The target is a tetratricopeptide repeat-containing protein from Enterobacterales, possibly a single domain of it.

Target sequence: MKKKIDTLREYAMNEDWHTAIKLAASFPRLGNEKIAITRAKEALVRPDFQIQLGRNPDLLLAEGIKALRNKYSF

Starting nanobody, numbered sequentially along the chain: QVQLVESGGGLVQAGGSLRLSCAASGYTSSIRGSGWYRQAPGKERELVAGISRSGRTTYYADSVKGRFTISRDNAKNTVYLQMNSLKPEDTAVYYCAAFTGIGSLYTYWGQGTQVTVSS

This is the structural model for those sequences.
């Protein structure tokens, strides 16, 4: 059976960050990176809502990717 | 179609070094990332190191960090695994993988090369 962390690594090696963010946002223990990863996922799913809050979805995605790299050593 | 050929495996004493090579041919422009996996008898295949096409994204298993280095030569369509400070527990068949997309249908594998580390 393939572990979810191994699947995340495959997405990262393909640089498929949108899918990587969506998968990682479902993990139970995101620690210090939780806010950045969760907001990045929300920016992918509901960009209009983020814009209404005065946020930049592209920046949220970039920060979420940076958080993934830091947390999982990519 | 992508074809992968590994080389560089063999027998080495503990503390020694080996360099594995993985030469890609065929539709190599489709490769988005590469990895080295290993499988010891009775164990699951595990990702040891990975590198994206750009080289900006790498991964190392905890058991090999600081000892193994993955690198790529885009002009030669070749990925390398430099293995230093080898231990008997590194003994396994090492497989090169090329990722052309997500999931097993988009992963290509080499034939494998045996690495044996004697104490």
């Amino acid at each position: 059976m393939k572990k979810k962390i191994d699947t995340l690594r495959e997405y990262a090696m393909n640089e498929d960050w949108h899918t990587a963010i969506k998968l990682a946002a479902s993990f139970p223990r995101l620690g210090n990176e939780k806010i950045a990863i969760t907001r990045a996922k929300e920016a992918l799913v509901r960009p209009d809502f983020q814009i209404q809050l005065g946020r930049n979805p592209d920046l949220l995605l970039a920060e979420g990717i940076k958080a993934l790299r830091n947390k999982y050593s990519f | 179609q992508v074809q992968l050929v590994e080389s560089g495996g063999g027998l080495v004493q503990a503390g020694g070094s080996l360099r594995l090579s993985c030469a890609a041919s065929g539709y190599t422009s489709s490769i988005r990332g590469s990895g080295w996996y290993r499988q010891a008898p009775g164990k699951e295949r595990e990702l040891v190191a990975g590198i994206s096409r750009s080289g900006r994204t790498t991964y190392y298993a905890d058991s090999v960090k600081g000892r193994f280095t993955i690198s790529r030569d885009n002009a030669k369509n070749t990925v390398y695994l430099q293995m230093n400070s080898l231990k008997p527990e590194d003994t396994a068949v090492y497989y090169c993988a090329a990722f052309t997309g997500i999931g097993s249908l988009y992963t290509y594998w080499g034939q494998g090369t045996q690495v044996t580390v004697s104490s």

All structures and effects on binding described here are computed rather than measured.

The first round makes S52->E in the binder's CDR2, after which the binder is predicted to bind more loosely than the reference, the best design so far and at present the starting nanobody. A small hydroxyl side chain gives way to a longer, acidic one. Neither design has a reliably modelled pose, so no contact explains the difference.

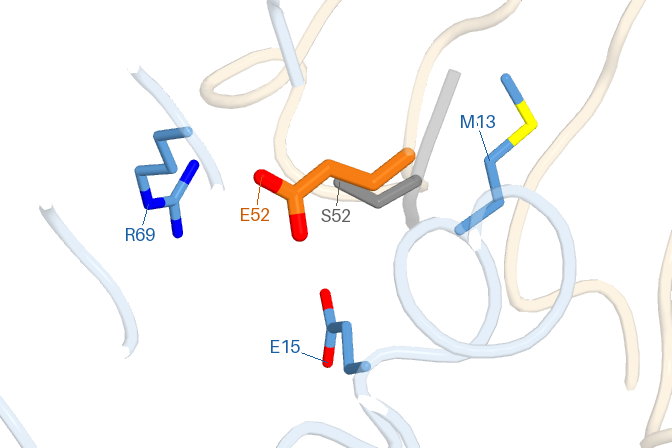
S52->E beside target M13, E15 and R69, with the old side chain in gray, the new one in orange and the target in blue. In every panel, a dashed line is a polar contact in that particular model; only those that persist from model to model count as bonds in the text.

Once the CDR2 variant S54->T is considered, binding is expected to decrease relative to the reference. Threonine keeps the hydroxyl and adds a methyl branch, but with the binder's placement uncertain, it is unclear what that branch meets.

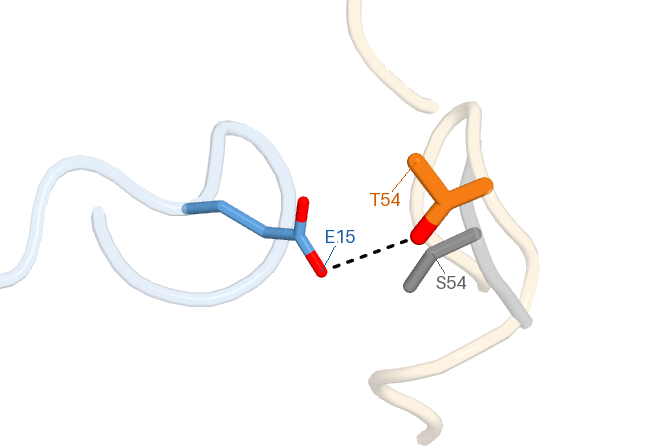
S54->T beside target E15.

Introduced into CDR1 of the reference, G33->A produces a predicted loss in binding. Alanine takes up more room and allows fewer backbone conformations than glycine. Either could matter, and there is no dependable pose to tell them apart.

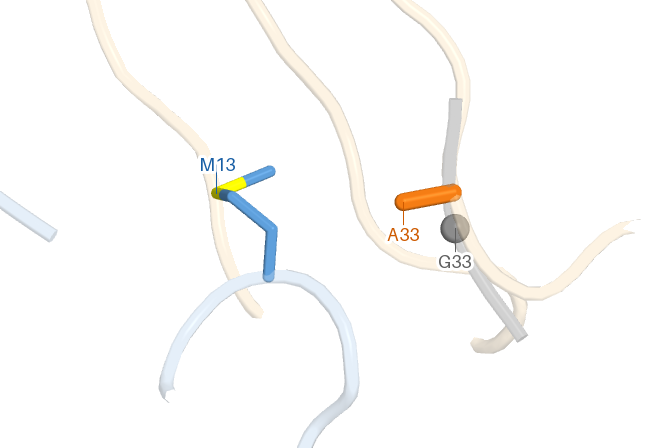
G33->A beside target M13.

R32->T, also in CDR1, is a computed loss for binding. It removes a positive charge and a long hydrogen-bond donor, although no target partner can be assigned to either residue.

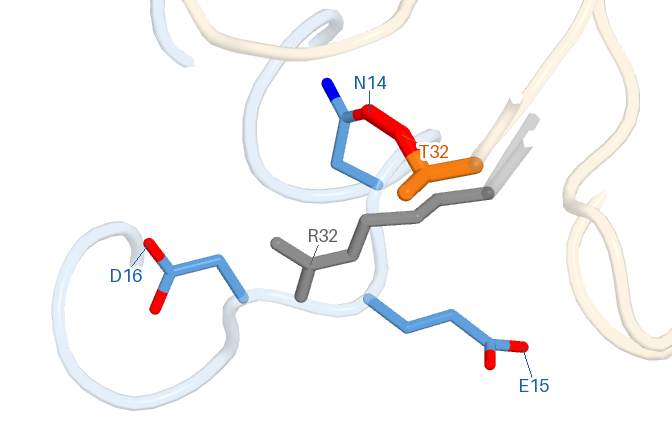
R32->T beside target N14, E15 and D16.

After T57->N in CDR2, the model suggests looser binding. Asparagine is still polar but lacks the methyl group with which threonine can fill a small nonpolar space. The binding geometry remains unresolved.

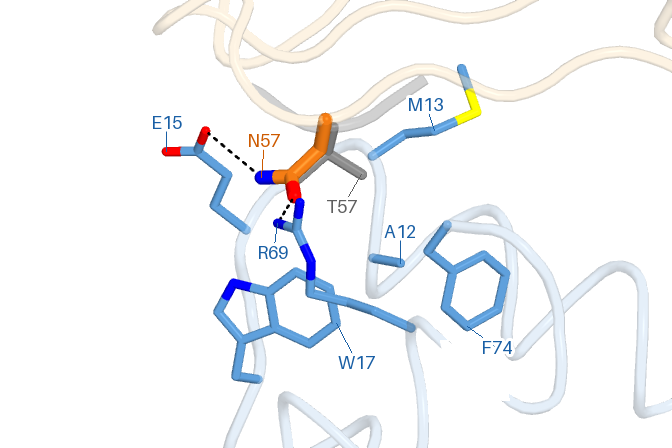
T57->N among target A12, M13, E15, W17, R69 and F74.

With Y59->G/F99->V, binding is expected to fall below that of the reference. An aromatic ring disappears from both CDR2 and CDR3, and the two effects cannot be separated or traced to contacts.

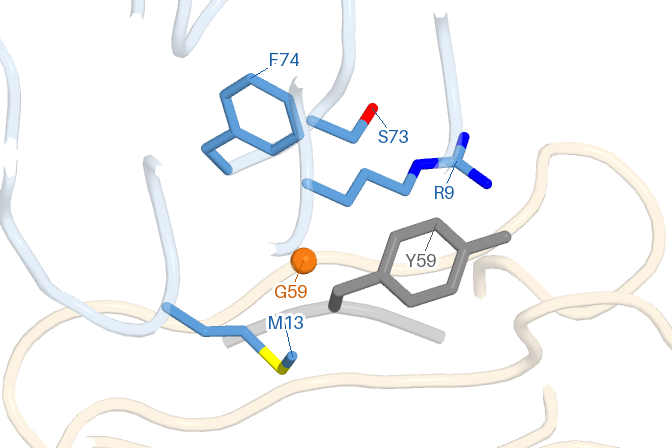
Y59->G beside target R9, M13, S73 and F74.

Introduced into the reference, I51->F produces a modelled loss in binding. This CDR2 position commonly faces the core of a nanobody, where a ring might disturb the loop's support, but the uncertain pose leaves that a conjecture.

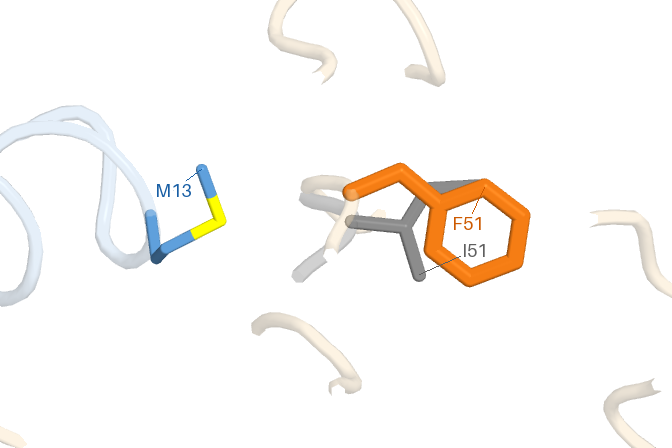
I51->F beside target M13.

S54->A/F99->L is a predicted loss for binding. CDR2 gives up a hydroxyl, while CDR3 exchanges an aromatic side chain for an aliphatic one. No trustworthy interface emerges to show which matters.

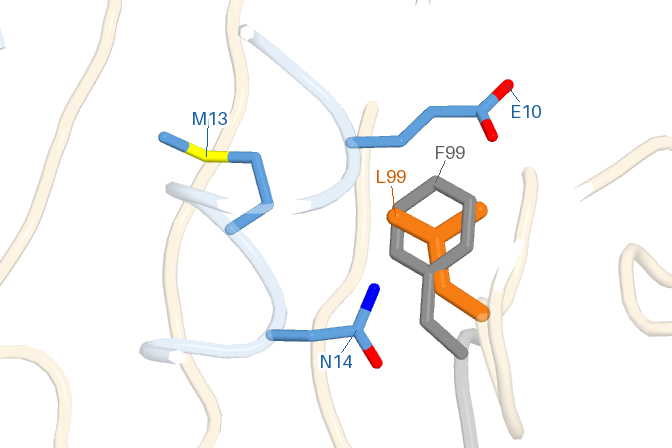
F99->L beside target E10, M13 and N14.

After S52->L/S54->H, the binder is predicted to hold the target more loosely. Both CDR2 serines become considerably larger, so crowding is conceivable, though no contacts are available to test the idea.

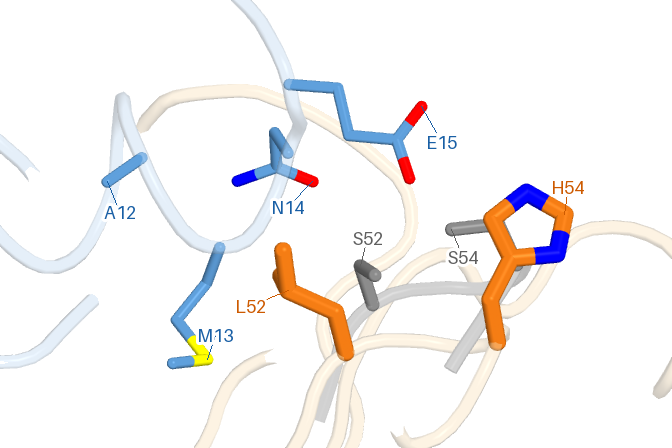
S52->L/S54->H beside target A12, M13, N14 and E15.

Once R32->Y is considered, binding is expected to decline relative to the reference. Tyrosine restores some of the size that threonine lacked at this CDR1 position, but not the charge. The pose is again undetermined, and the starting sequence remains the reference.

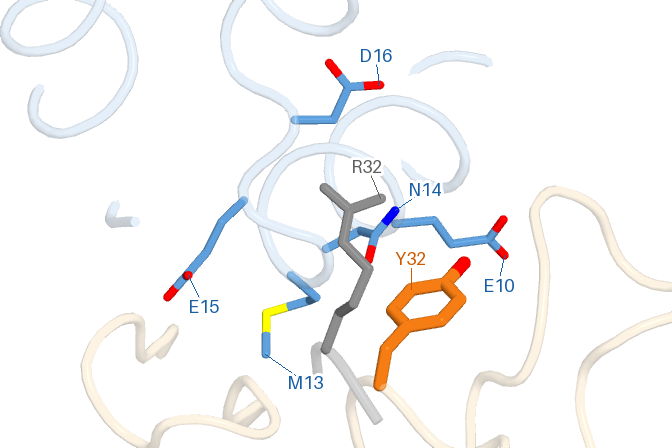
R32->Y among target E10, M13, N14, E15 and D16.

Introduced into CDR2 of the reference, Y59->T produces a predicted gain in binding. With tyrosine there was no reliable pose, whereas the binder now settles, with T59 hydrogen-bonding to target R9 and resting against both R9 and target F74. A compact side chain with a hydroxyl and a methyl group plausibly suits this partly polar, partly aromatic spot, where the ring may have been too large. Glycine, tried only alongside another substitution, offered neither group. Y59->T is carried forward.

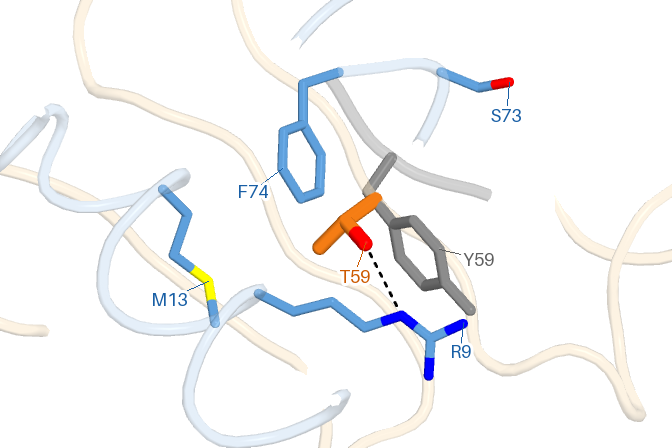
Y59->T beside target R9, M13, S73 and F74.

G35->D/G50->D is a large computed loss for binding. In the reference these glycines, in CDR1 and CDR2 respectively, only graze target M13, and with the aspartates the pose is no longer dependable. Two carboxylates would probably crowd the nonpolar methionine and be costly to remove from water, although neither is tested alone.

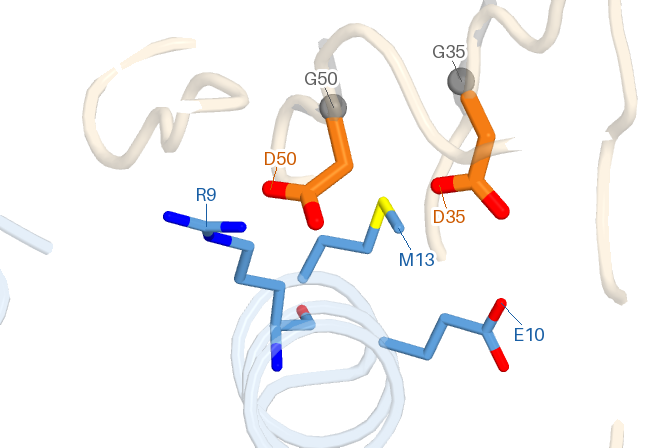
G35->D/G50->D laid onto the reference pose, beside target R9, E10 and M13.

After R32->L, the binder is predicted to bind more loosely. The CDR1 arginine makes only glancing contact with target M13 and N14, yet the leucine variant has no settled placement. Such light contacts hardly explain the result. Since threonine, tyrosine and leucine all fare worse, the charge or long polar reach of arginine may be what counts.

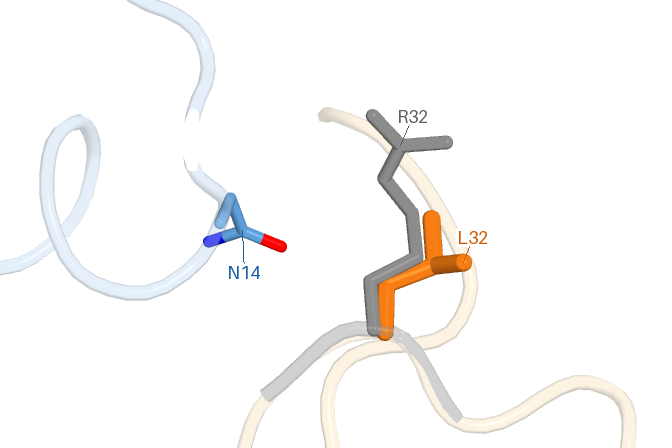
R32->L laid onto the reference pose, beside target N14.

With S52->A in CDR2, binding is expected to increase greatly relative to the reference. The serine lies against target E15 and hydrogen-bonds to it. Alanine gives up that bond, keeps the packing and also contacts target M13, while binder T57 gains packing against E15. The likely reading is that a small nonpolar group fits more snugly here, and that the hydroxyl's bond did not repay the cost of burying it. The earlier losses with glutamate and, in a pair, leucine are consistent with limited room. S52->A joins Y59->T in the reference.

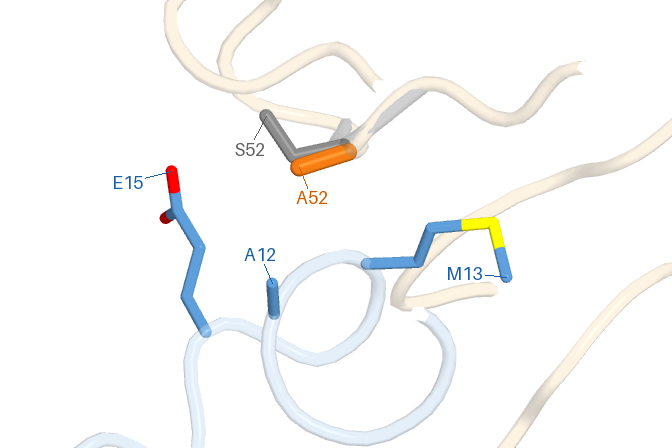
S52->A beside target A12, M13 and E15.

Introduced into the reference, G50->A/S54->M produces a large predicted loss in binding. Before these CDR2 changes, G50 brushes target M13 and S54 hydrogen-bonds to target E15; afterwards the binder cannot be placed with confidence. Methionine cannot replace the serine's bond, and alanine may intrude on the space around M13. Either or both could be responsible.

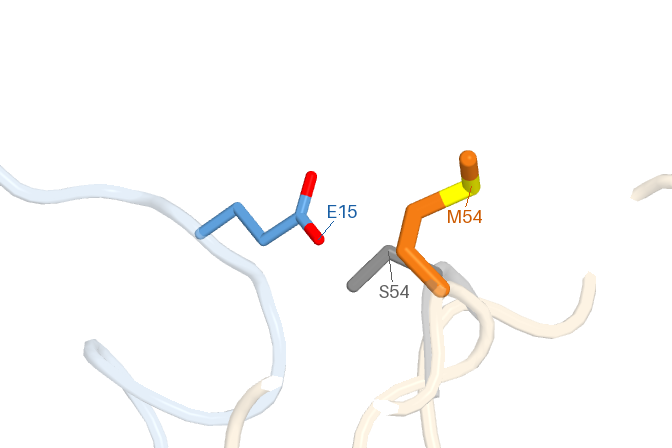
S54->M beside target E15.

T57->N, now tried on the current reference, is a modelled loss for binding. The CDR2 threonine packs against target A12, E15, W17 and F74 and forms hydrogen bonds with target E15 and R69. The variant adopts a different pose, in which asparagine merely skims target L53. Threonine appears to serve the nonpolar and charged parts of this site at once, which a flat amide may be unable to do. This agrees with the earlier result for the same substitution.

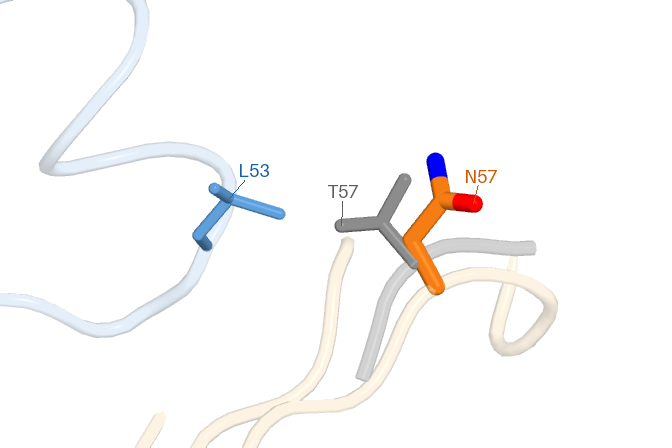
T57->N near target L53, with the previous binder laid onto the variant's pose.

After F99->Q/Y106->K in CDR3, the binder is predicted to bind more tightly. Glutamine packs against target M13 as phenylalanine did, and position 106 has no persistent target contact with either side chain. The differences arise elsewhere. Binder R32 and the backbone of G101 gain hydrogen bonds to target N14, and the backbone of G103 gains one to target D16. Meanwhile, binder L47 and T59 lose their packing on M13, and T59 loses its bond to target R9, so that bond is evidently dispensable.

The pair may let CDR3 settle closer to the polar patch around N14 and D16, but neither substitution can be credited alone. The earlier valine and leucine at position 99 also came with partners and do not settle the question. Both substitutions are carried forward.

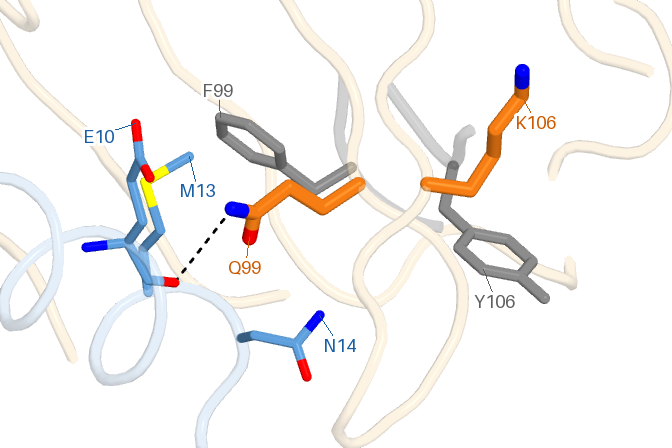
F99->Q/Y106->K, with target E10, M13 and N14.

Once G35->A in CDR1 is considered, binding is expected to decrease relative to the reference. Alanine packs against target M13, which glycine only grazed, and binder Q99 gains packing and a hydrogen bond with target N14. However, binder R32 loses both its packing and its bond with N14, and the backbone bond from G101 to N14 also goes. The added methyl seems to shift the interface at the expense of better interactions. As with the aspartate pair, the result suggests that this space is best left to M13.

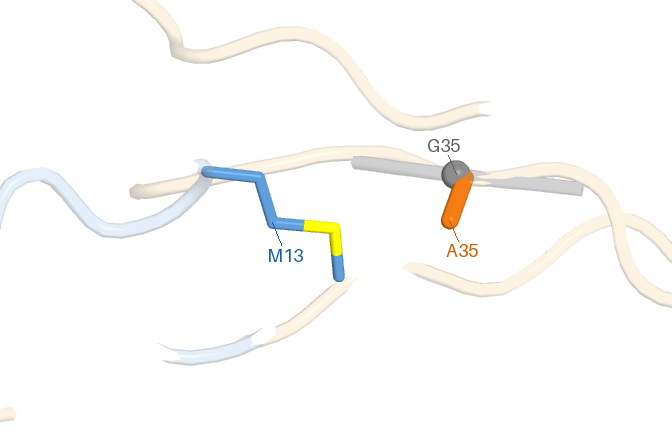
G35->A beside target M13.

The best design overall carries S52->A/Y59->T/F99->Q/Y106->K. It has a confidently modelled interface and is predicted to bind far better than the starting nanobody.

Its sequence is: QVQLVESGGGLVQAGGSLRLSCAASGYTSSIRGSGWYRQAPGKERELVAGIARSGRTTTYADSVKGRFTISRDNAKNTVYLQMNSLKPEDTAVYYCAAQTGIGSLKTYWGQGTQVTVSS

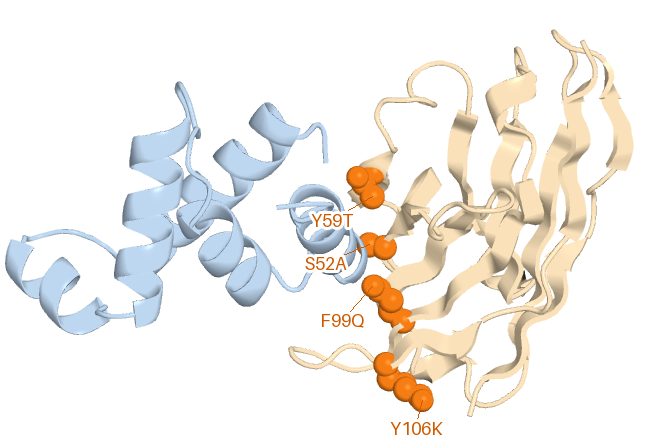
The whole final complex, with the target in pale blue, the binder in pale orange and the side chains that differ from the start as orange spheres.

The predictions favor a binder that meets the target's stretch from R9 to W17, together with R69 and F74, mainly through compact side chains and backbone hydrogen bonds. In CDR2 they favor alanine at 52 to pack against target E15, and serine at 54 to hydrogen-bond to it. Threonine is preferred at 57, where it bonds to target E15 and R69 amid A12, W17 and F74, and at 59, where it rests on target R9 and F74.

On the other side of the site, the models favor arginine at binder position 32, bonded to target N14, and a CDR3 whose backbone reaches target N14 from G101 and target Y11 and D16 from G103. Binder Q99 covers target M13, though its benefit is seen only together with K106, and binder L105 lies against target E10, Y11 and N14. The framework contributes untested contacts: Y37 bonds to target E10, while L47 packing, the Y60 backbone and a D62 salt bridge all engage target R9. Binder K65 places a like charge near R9, with unknown effect.

The predictions argue against added bulk or charge at binder positions 35 and 50 beside target M13, with the evidence at 50 coming only from paired substitutions. They also disfavor larger residues at 52 and 54, phenylalanine at 51, alanine at 33, asparagine at 57 and the uncharged replacements tried for R32.